# Tuning an antibody against NusG, mutation by mutation

A tyrosine sits between a leucine and a proline in a loop of NusG, a transcription termination/antitermination protein from a Planctomycetota bacterium. Our binder, an antibody Fv, meets the surface around it. Every structure and effect here is predicted, with no measurements behind it.

The target: MKWYFVRCQSGREDSIARNAMTRLKIAGLVDVVPQILVPFERVTDLKNGKKRTVNRKLYPGYLMIQADIDDEEDVRTHKVRGTLRQVNGMREFLGSRGEATALTESEVSAILSRMSDAEARPQVNIGMQKGDLVKIKSGAFDGFDGAVDEVNPDKGTVKVIVTIFGRPTPVELEYWEVEAV

The starting Fv: VH: DVQLQESGPSLVKPSQTLSLTCSVTGDSNSIGQRSWIRKFPGNRLEYMGFVLPSRHKEYNPSLKSRISITRDTSKNQYYLDLNSVTTEDTATYYCANLNNGYWGQGTLVTVSA VL: DIVLTQSPATLSVTPGNSVSLSCRASQSILNDLHWYQQKSHESPRLLIKYTNQLQSGIPSRFSGSGSGTDFTLSINSVETEDFGMYFCQQDWSSLSTFGGGTKLEIK

This is the structural model for those sequences.
């Protein structure tokens, strides 16, 4: 059983994967294609002043399919290909001359390990650095402008220097409480 | 946020190899496909090829015997090598990720004696 | 190779008027047609993906329509910042192709 990349429409990977598995189940092909995977990592990001965790695709526009399709002359291989062609937004297997080229075991292991690490230690993408100009969006300093003095990714916080009555005042905020100017 | 930046020579002699580097900075893990695209004088765009982190790659058939796209993950860089250039290879070269719409600033390469 | 033919090659318009730019594919590409803007000395900017999906940060005066082989980019009430080159791009095939472009210029 090997893994393959299949190209698909970018931005629709999750729905395409679900639709593909549904069609394969109806066609009785789950033993030939047991798994379709959308490689992702979890990223904590700022959206509209609020903290949120989102899945970010590692390979936008691609799915990983675990399948037993080595033999292009096998009737089951033809059935898998035919079933997948019916899925809106799905395109071709990556490969050469119409034959799919499997991922190596080391490539598969690296991708799966990276997904496992991301689940265990979610990355916080603060999207700011020292010196950036920001506007405070909540709390006692809502509407004030300031400059980022320090970024703490482990806590998901930023220290912002706000000038209040001519005095630079450090304020520690959650990263979603500020917006880049 | 991802930034792509081309670097390399601006002048190459005919028959030589054109070699360019794309440096990927910022959130380099947010892009999977790494491609090269060129714009000729007269505003014609040509997709040259791509490479994935899994080392899968495809090249435009019109360039197939002359082009190589490679990557170095430890440096967050990927490369274009175009062999045996002629004056017809004069173009602005971009590194890009079309799935997300990220483009470098472009670098003009002139092939001239 | 999938050939994308853009027309007109040049379109002159007075700011405030609306325009439509055409892209025709040599074979059906379903909705795998994308639109870019490129101004002088700038990199291409993605406006619309998959025929009609307006990208974040792109003004709502831009819209896309079409399917199969015939696609249109529409700009309602053109602003002075909209002048430049417009390209269509297809990724129905794994190796993309681009149209020849339409230059949008002030009348």
């Amino acid at each position: 059983m090997k893994w393959y990349f299949v190209r698909c429409q970018s931005g629709r990977e999750d729905s395409i994967a679900r639709n593909a598995m549904t069609r394969l189940k109806i066609a009785g092909l789950v033993d030939v294609v047991p798994q379709i995977l959308v490689p992702f990592e979890r990223v904590t990001d700022l959206k509209n002043g609020k903290k949120r965790t989102v899945n970010r695709k590692l390979y936008p526009g691609y799915l990983m399919i675990q399948a037993d399709i080595d033999d292009e002359e096998d009737v089951r291989t033809h059935k898998v290909r035919g079933t997948l062609r019916q899925v809106n937004g799905m395109r071709e297997f990556l490969g050469s001359r119409g034959e799919a080229t499997a991922l190596t075991e080391s490539e598969v292991s690296a991708i799966l390990s990276r997904m496992s690490d991301a689940e265990a230690r979610p990355q916080v993408n603060i999207g700011m650095q020292k010196g950036d100009l920001v506007k405070i969006k909540s709390g006692a300093f809502d509407g004030f402008d300031g400059a980022v003095d320090e970024v703490n990714p482990d806590k998901g916080t930023v220290k912002v220097i706000v000038t209040i009555f001519g005095r630079p005042t450090p304020v520690e905020l959650e990263y979603w409480e500020v917006e880049a100017v | 946020d991802v930034q792509l930046q081309e670097s390399g020579p601006s002048l190459v002699k005919p028959s030589q190899t054109l070699s360019l580097t794309c440096s990927v900075t910022g959130d380099s893990n947010s892009i999977g496909q790494r491609s090269w695209i060129r714009k000729f004088p007269g505003n014609r765009l040509e997709y040259m090829g791509f490479v994935l982190p899994s080392r899968h790659k495809e090249y435009n058939p019109s360039l197939k015997s002359r082009i190589s796209i490679t990557r170095d993950t430890s440096k967050n860089q990927y490369y274009l090598d175009l062999n045996s250039v002629t004056t017809e290879d004069t173009a602005t070269y971009y590194c890009a990720n079309l799935n997300n719409g990220y483009w470098g600033q472009g670098t003009l390469v002139t092939v001239s004696a | 190779d999938i050939v994308l033919t853009q027309s007109p090659a040049t379109l002159s318009v007075t700011p405030g008027n609306s325009v439509s730019l055409s892209c025709r594919a040599s074979q059906s590409i379903l909705n795998d047609l994308h639109w870019y803007q490129q101004k002088s000395h700038e990199s291409p900017r993605l406006l619309i993906k998959y025929t009609n999906q307006l990208q974040s940060g792109i003004p709502s005066r831009f819209s896309g329509s079409g399917s199969g082989t015939d696609f249109t980019l529409s700009i309602n009430s053109v602003e002075t910042e909209d002048f430049g080159m417009y390209f269509c791009q297809q990724d129905w095939s794994s190796l993309s192709t681009f149209g020849g472009g339409t230059k949008l210029e002030i009348k």

Numbering runs sequentially along each chain. Antibody residues carry VH or VL, and all others belong to NusG. At the start, VH covers that tyrosine, Y59, along with F5 and Y62, while VL faces R7, Q9 and R91. Each trial is compared with the current lead, initially this Fv.

## VL S94L

Does VL S94L strengthen, weaken or preserve binding? It weakens it sharply, by this estimate. The serine in CDR-L3 rests against R7, and with leucine no reliable complex emerges. The larger side chain may not fit this pose, but the contacts cannot confirm that.

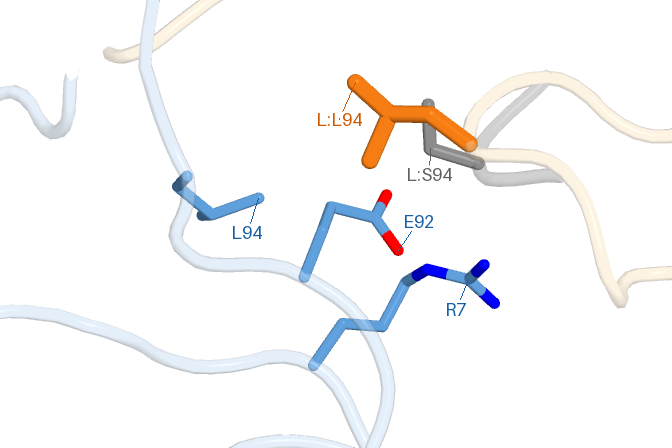
VL S94L near R7, E92 and L94, overlaid on the earlier pose, with the old side chain gray, the new one orange and target residues blue. Here and below, any dashes link polar atoms that lie close in one sampled model; some don't hold up in repeat predictions, and the text doesn't count them.

## VH R55K + VL D91N

Would VH R55K + VL D91N make the binder better? Probably not; it looks far worse. VH R55 only grazes E107, and VL D91 hydrogen-bonds to R7 through its backbone. The variant has no dependable pose. Losing a negative charge near R7 could matter, though neither mutation is tested alone.

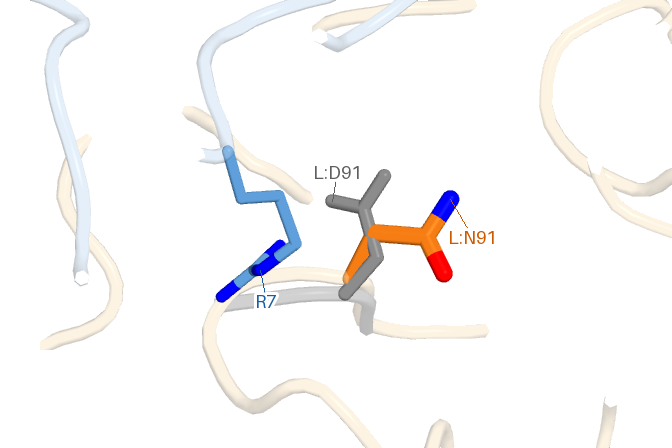
VL D91N beside R7, overlaid on the earlier pose.

## VH G32A + VH K57M

Is complex formation favoured or disfavoured by VH G32A + VH K57M? Strongly disfavoured, the prediction says. VH G32 in CDR-H1 lies lightly against L58, Y59 and P60, while VH K57 makes no lasting contact. The variant fails to dock convincingly, perhaps because even a methyl group crowds that loop.

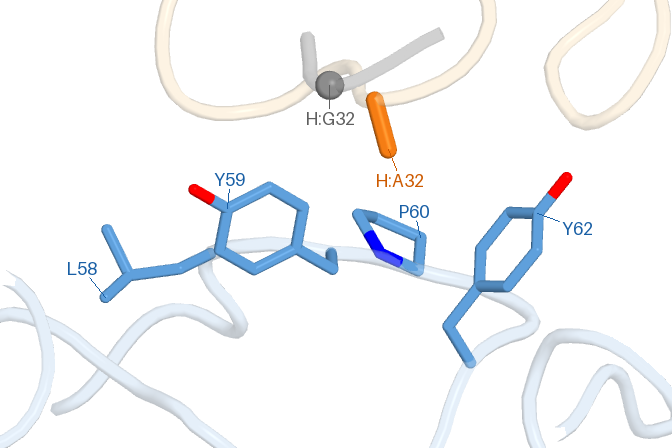
VH G32A beside L58, Y59, P60 and Y62.

## VH I31Y

Does VH I31Y leave binding unchanged? No, predicted binding goes up. Isoleucine only brushes L58, whereas tyrosine lies against L58, Y59 and R114 and hydrogen-bonds to R114. A long ring with a polar tip seems well suited to this mixed patch. Elsewhere, VH D27 no longer sits near the like-charged E41. This becomes the current lead.

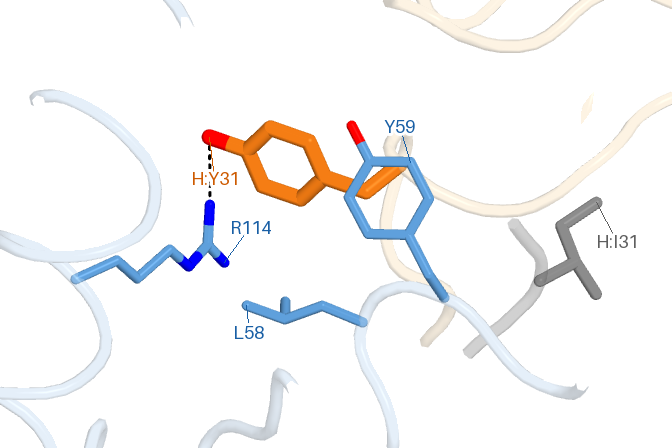
VH I31Y with L58, Y59 and R114, the old binder overlaid on the new pose.

## VH L52M + VH R55T

What does VH L52M + VH R55T do to binding? It is predicted to enhance it. In CDR-H2, methionine keeps leucine's contacts with F5 and Y62 and trades Y59 for L94. Threonine gives up the contacts arginine now has with A102 and T104, retaining a backbone hydrogen bond to E107.

VL K49 and VL Y50 also gain hydrogen bonds to S10. Credit cannot be divided, and both mutations join the current lead.

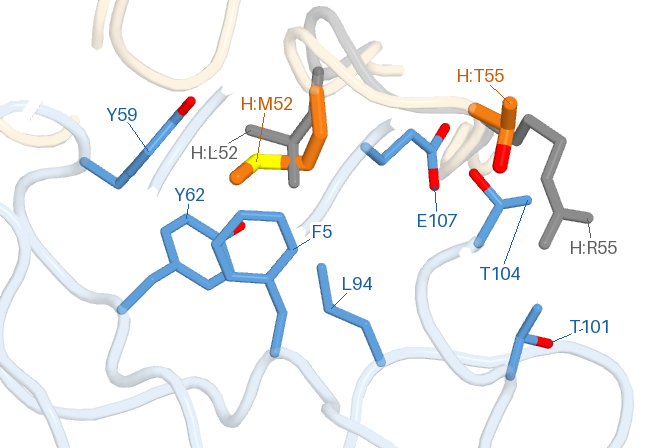
VH L52M + VH R55T among F5, Y59, Y62, L94 and E107.

## VH P53T + VL S94L

Should VH P53T + VL S94L go into the affinity-maturation round? Yes; the pair is predicted to boost binding. Proline leans on Y59, while threonine nestles against E107 and makes a hydrogen bond that proline cannot donate. The leucine only skims R7, E92 and L94.

VH N29 gains a bond to the K57 backbone, although the VH Y31 bond to R114 and the new S10 bonds go. Since VL S94L did badly earlier, its effect seems to depend on context. Both mutations carry forward.

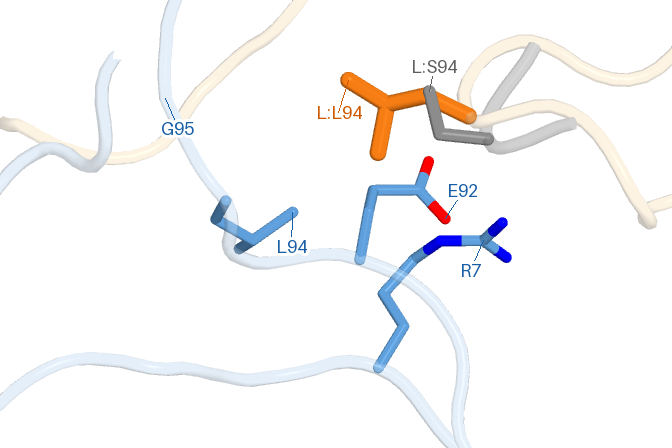
VL S94L near R7, E92, L94 and G95.

## VL W92Y

Does VL W92Y strengthen, weaken or preserve binding? It preserves it, by this estimate. Both rings lie against R91, and the backbone bond to R7 survives. Either aromatic face apparently serves the arginine. The current lead stays.

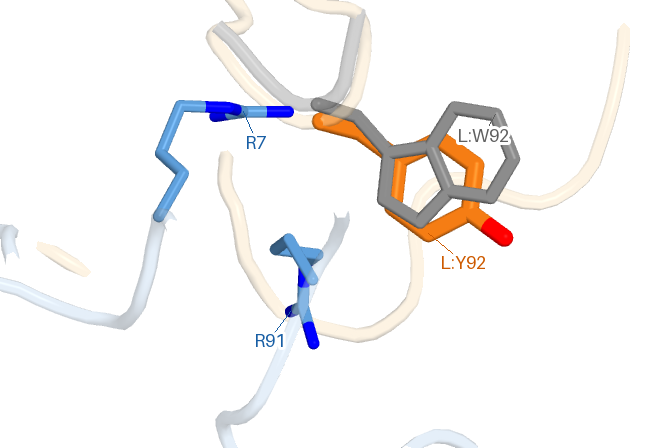
VL W92Y with R7 and R91.

## VH H56M + VL N31T

Would VH H56M + VL N31T make the binder better? Probably not; it looks about the same. Methionine keeps histidine's contacts with F5, L94, T101 and L103 and adds A102, but loses the bond to the T101 backbone. Threonine drops asparagine's bond to Q9. New bonds from VH S54 and VH T55 to E107 may compensate. Neither mutation is kept.

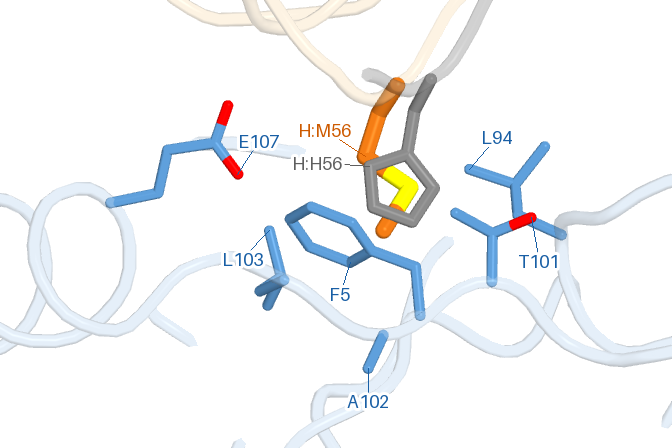
VH H56M among F5, L94, T101, A102 and L103.

## VH Y31L + VL N31S + VL Y50I

Is complex formation favoured or disfavoured by VH Y31L + VL N31S + VL Y50I? Disfavoured, in the model. Leucine merely grazes L58, abandoning Y59 and R114. Serine keeps the Q9 bond, but isoleucine loses tyrosine's close fit with Q9 and its bond to the S10 backbone. The two missing rings are the likely cost, consistent with the earlier gain from VH I31Y.

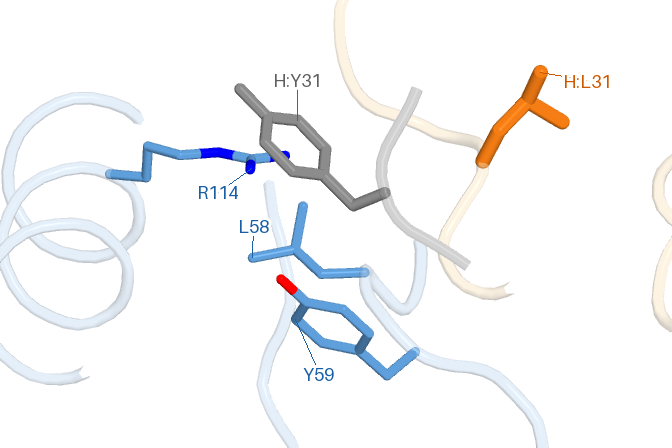
VH Y31L with L58, Y59 and R114.

## VL D32L

Does VL D32L leave binding unchanged? No, predicted binding drops steeply. This CDR-L1 aspartate hydrogen-bonds to Q9 and forms a salt bridge with R91. Leucine is similar in size but can do neither, which probably explains why no credible pose remains.

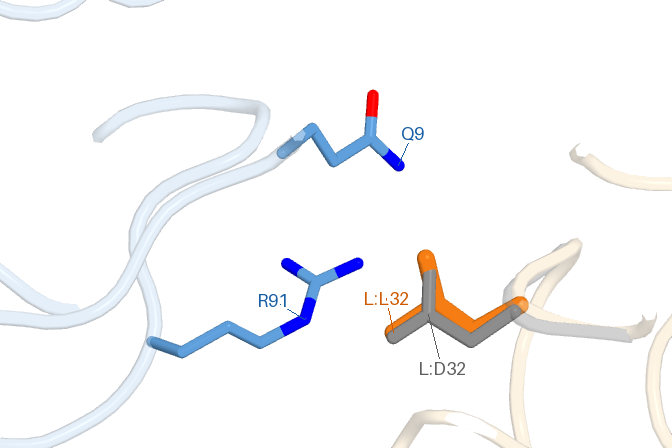
VL D32L near Q9 and R91, overlaid on the earlier pose.

## VH M52L + VH N99D + VL L30D

What does VH M52L + VH N99D + VL L30D do to binding? It enhances it, according to the prediction. The restored leucine holds F5, Y59 and Y62 and releases L94, which VH F50 picks up. In CDR-H3, aspartate keeps asparagine's contacts with S10 and P60.

VL D30 forms a salt bridge with R91 where leucine had no regular partner. Meanwhile R7 gains a bond from VH Q33 and loses one from VL W92. The salt bridge is a plausible source of the gain, but it is not isolated. All three mutations enter the current lead.

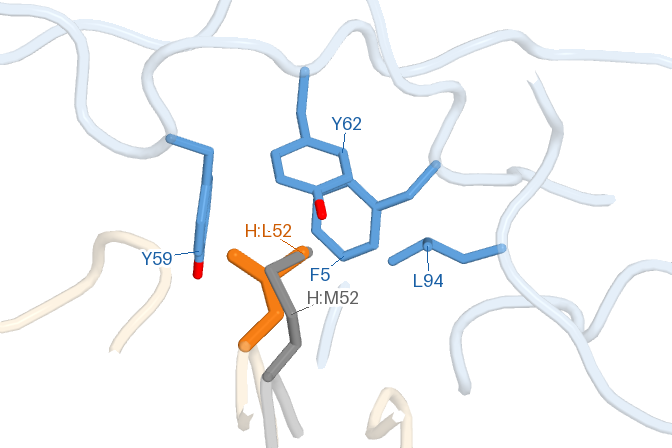
VH M52L among F5, Y59, Y62 and L94.

## VH S28P + VL W92Y

Should VH S28P + VL W92Y go into the affinity-maturation round? It is optional; predicted binding hardly moves. Serine only brushes R56, while proline sits against it and adds a backbone hydrogen bond. Tyrosine again covers R91. The extra contact brings no evident gain, and the pair is left out.

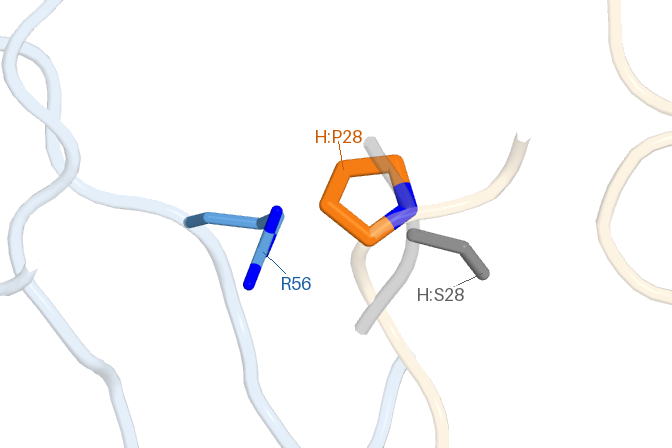
VH S28P beside R56.

## VH G32A + VH H56E + VL W92Y

Does VH G32A + VH H56E + VL W92Y strengthen, weaken or preserve binding? It weakens it greatly, by this estimate. In the current lead, VH G32 bonds backbone to backbone with L58, VH H56 sits among F5, L94, T101 and L103, and VL W92 covers R91. The variant finds no trustworthy pose.

VL W92Y has been tolerated twice, so suspicion falls on alanine crowding the loop, glutamate bringing charge into a greasy pocket, or both.

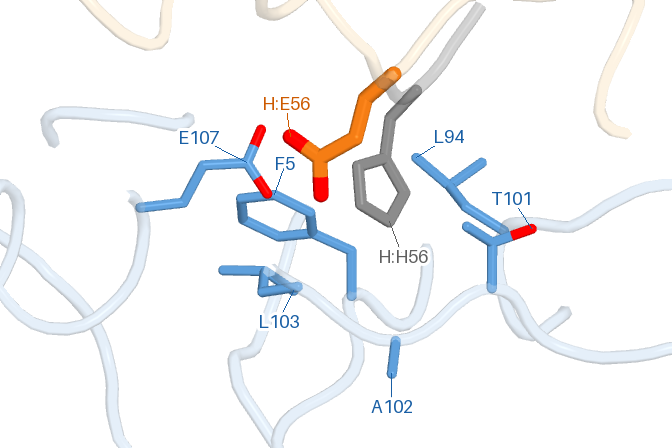
VH H56E near F5, L94, T101 and L103, overlaid on the earlier pose.

## VL D91E

Would VL D91E make the binder better? Probably not; it looks essentially unchanged. The longer acid forms a salt bridge with R7 in place of a backbone hydrogen bond, apparently an even trade. Aspartate stays.

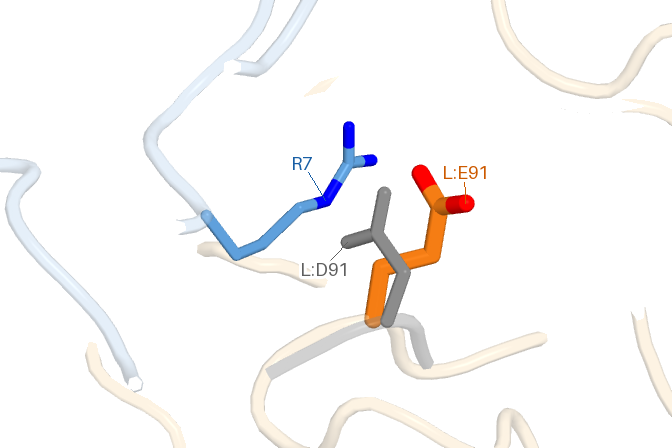
VL D91E with R7.

## VH H56L + VL N31T

Is complex formation favoured or disfavoured by VH H56L + VL N31T? Neither; the model finds little difference. Leucine contacts the same pocket as histidine, without the T101 backbone bond, and this time threonine keeps the Q9 bond. VH S54 and VH T55 gain bonds to E107, while VH Q33 loses its bond to R7. The current lead stands.

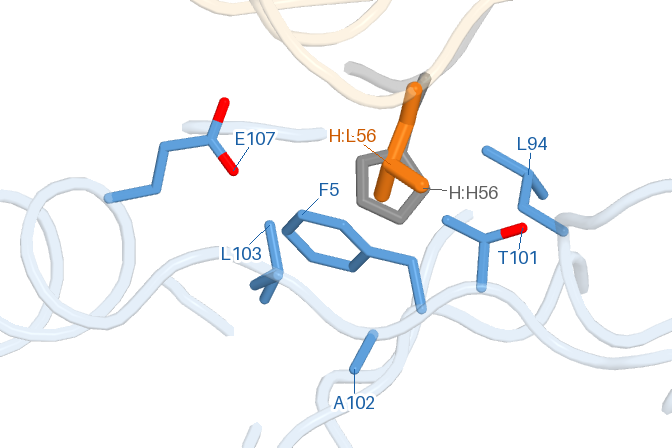
VH H56L among F5, L94, T101 and L103.

## What NusG wants from a binder

The best design comes from the VH M52L + VH N99D + VL L30D trial. It is predicted to bind far better than the starting Fv, with a confidently modelled interface, and carries VH I31Y + VH P53T + VH R55T + VH N99D + VL L30D + VL S94L.

Its sequence: VH: DVQLQESGPSLVKPSQTLSLTCSVTGDSNSYGQRSWIRKFPGNRLEYMGFVLTSTHKEYNPSLKSRISITRDTSKNQYYLDLNSVTTEDTATYYCANLDNGYWGQGTLVTVSA VL: DIVLTQSPATLSVTPGNSVSLSCRASQSIDNDLHWYQQKSHESPRLLIKYTNQLQSGIPSRFSGSGSGTDFTLSINSVETEDFGMYFCQQDWSLLSTFGGGTKLEIK

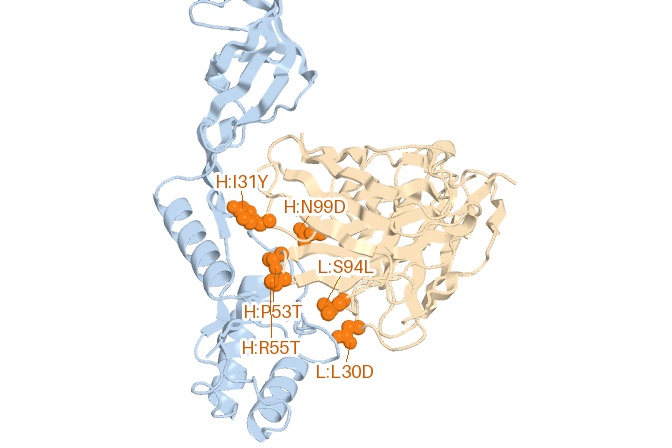
The final complex, with NusG pale blue, the Fv pale orange and side chains that differ from the start as orange spheres.

On VH, the predictions favour tyrosine at position 31, spanning L58, Y59 and R114, with glycine next door against the L58 backbone. The patch around F5, Y62 and L94 suits leucine or methionine at VH 52 and an uncharged, fairly bulky residue at VH 56. Threonines at VH 53 and 55 offer hydrogen bonds to E107, though each arrived with another mutation.

On VL, they favour acids facing the arginines: aspartate at 32 and probably 30 for R91, and aspartate or glutamate at 91 for R7. Tryptophan or tyrosine at VL 92 covers R91, and VL Y50 serves Q9 and S10.

The clearest thing to avoid is replacing VL D32 with a hydrophobic residue. Leucine at VL 94 depends on context. Enlarging VH G32, putting an acid at VH 56, neutralising VL D91 and removing the rings at VH 31 and VL 50 also look risky, although that evidence comes from combined mutations.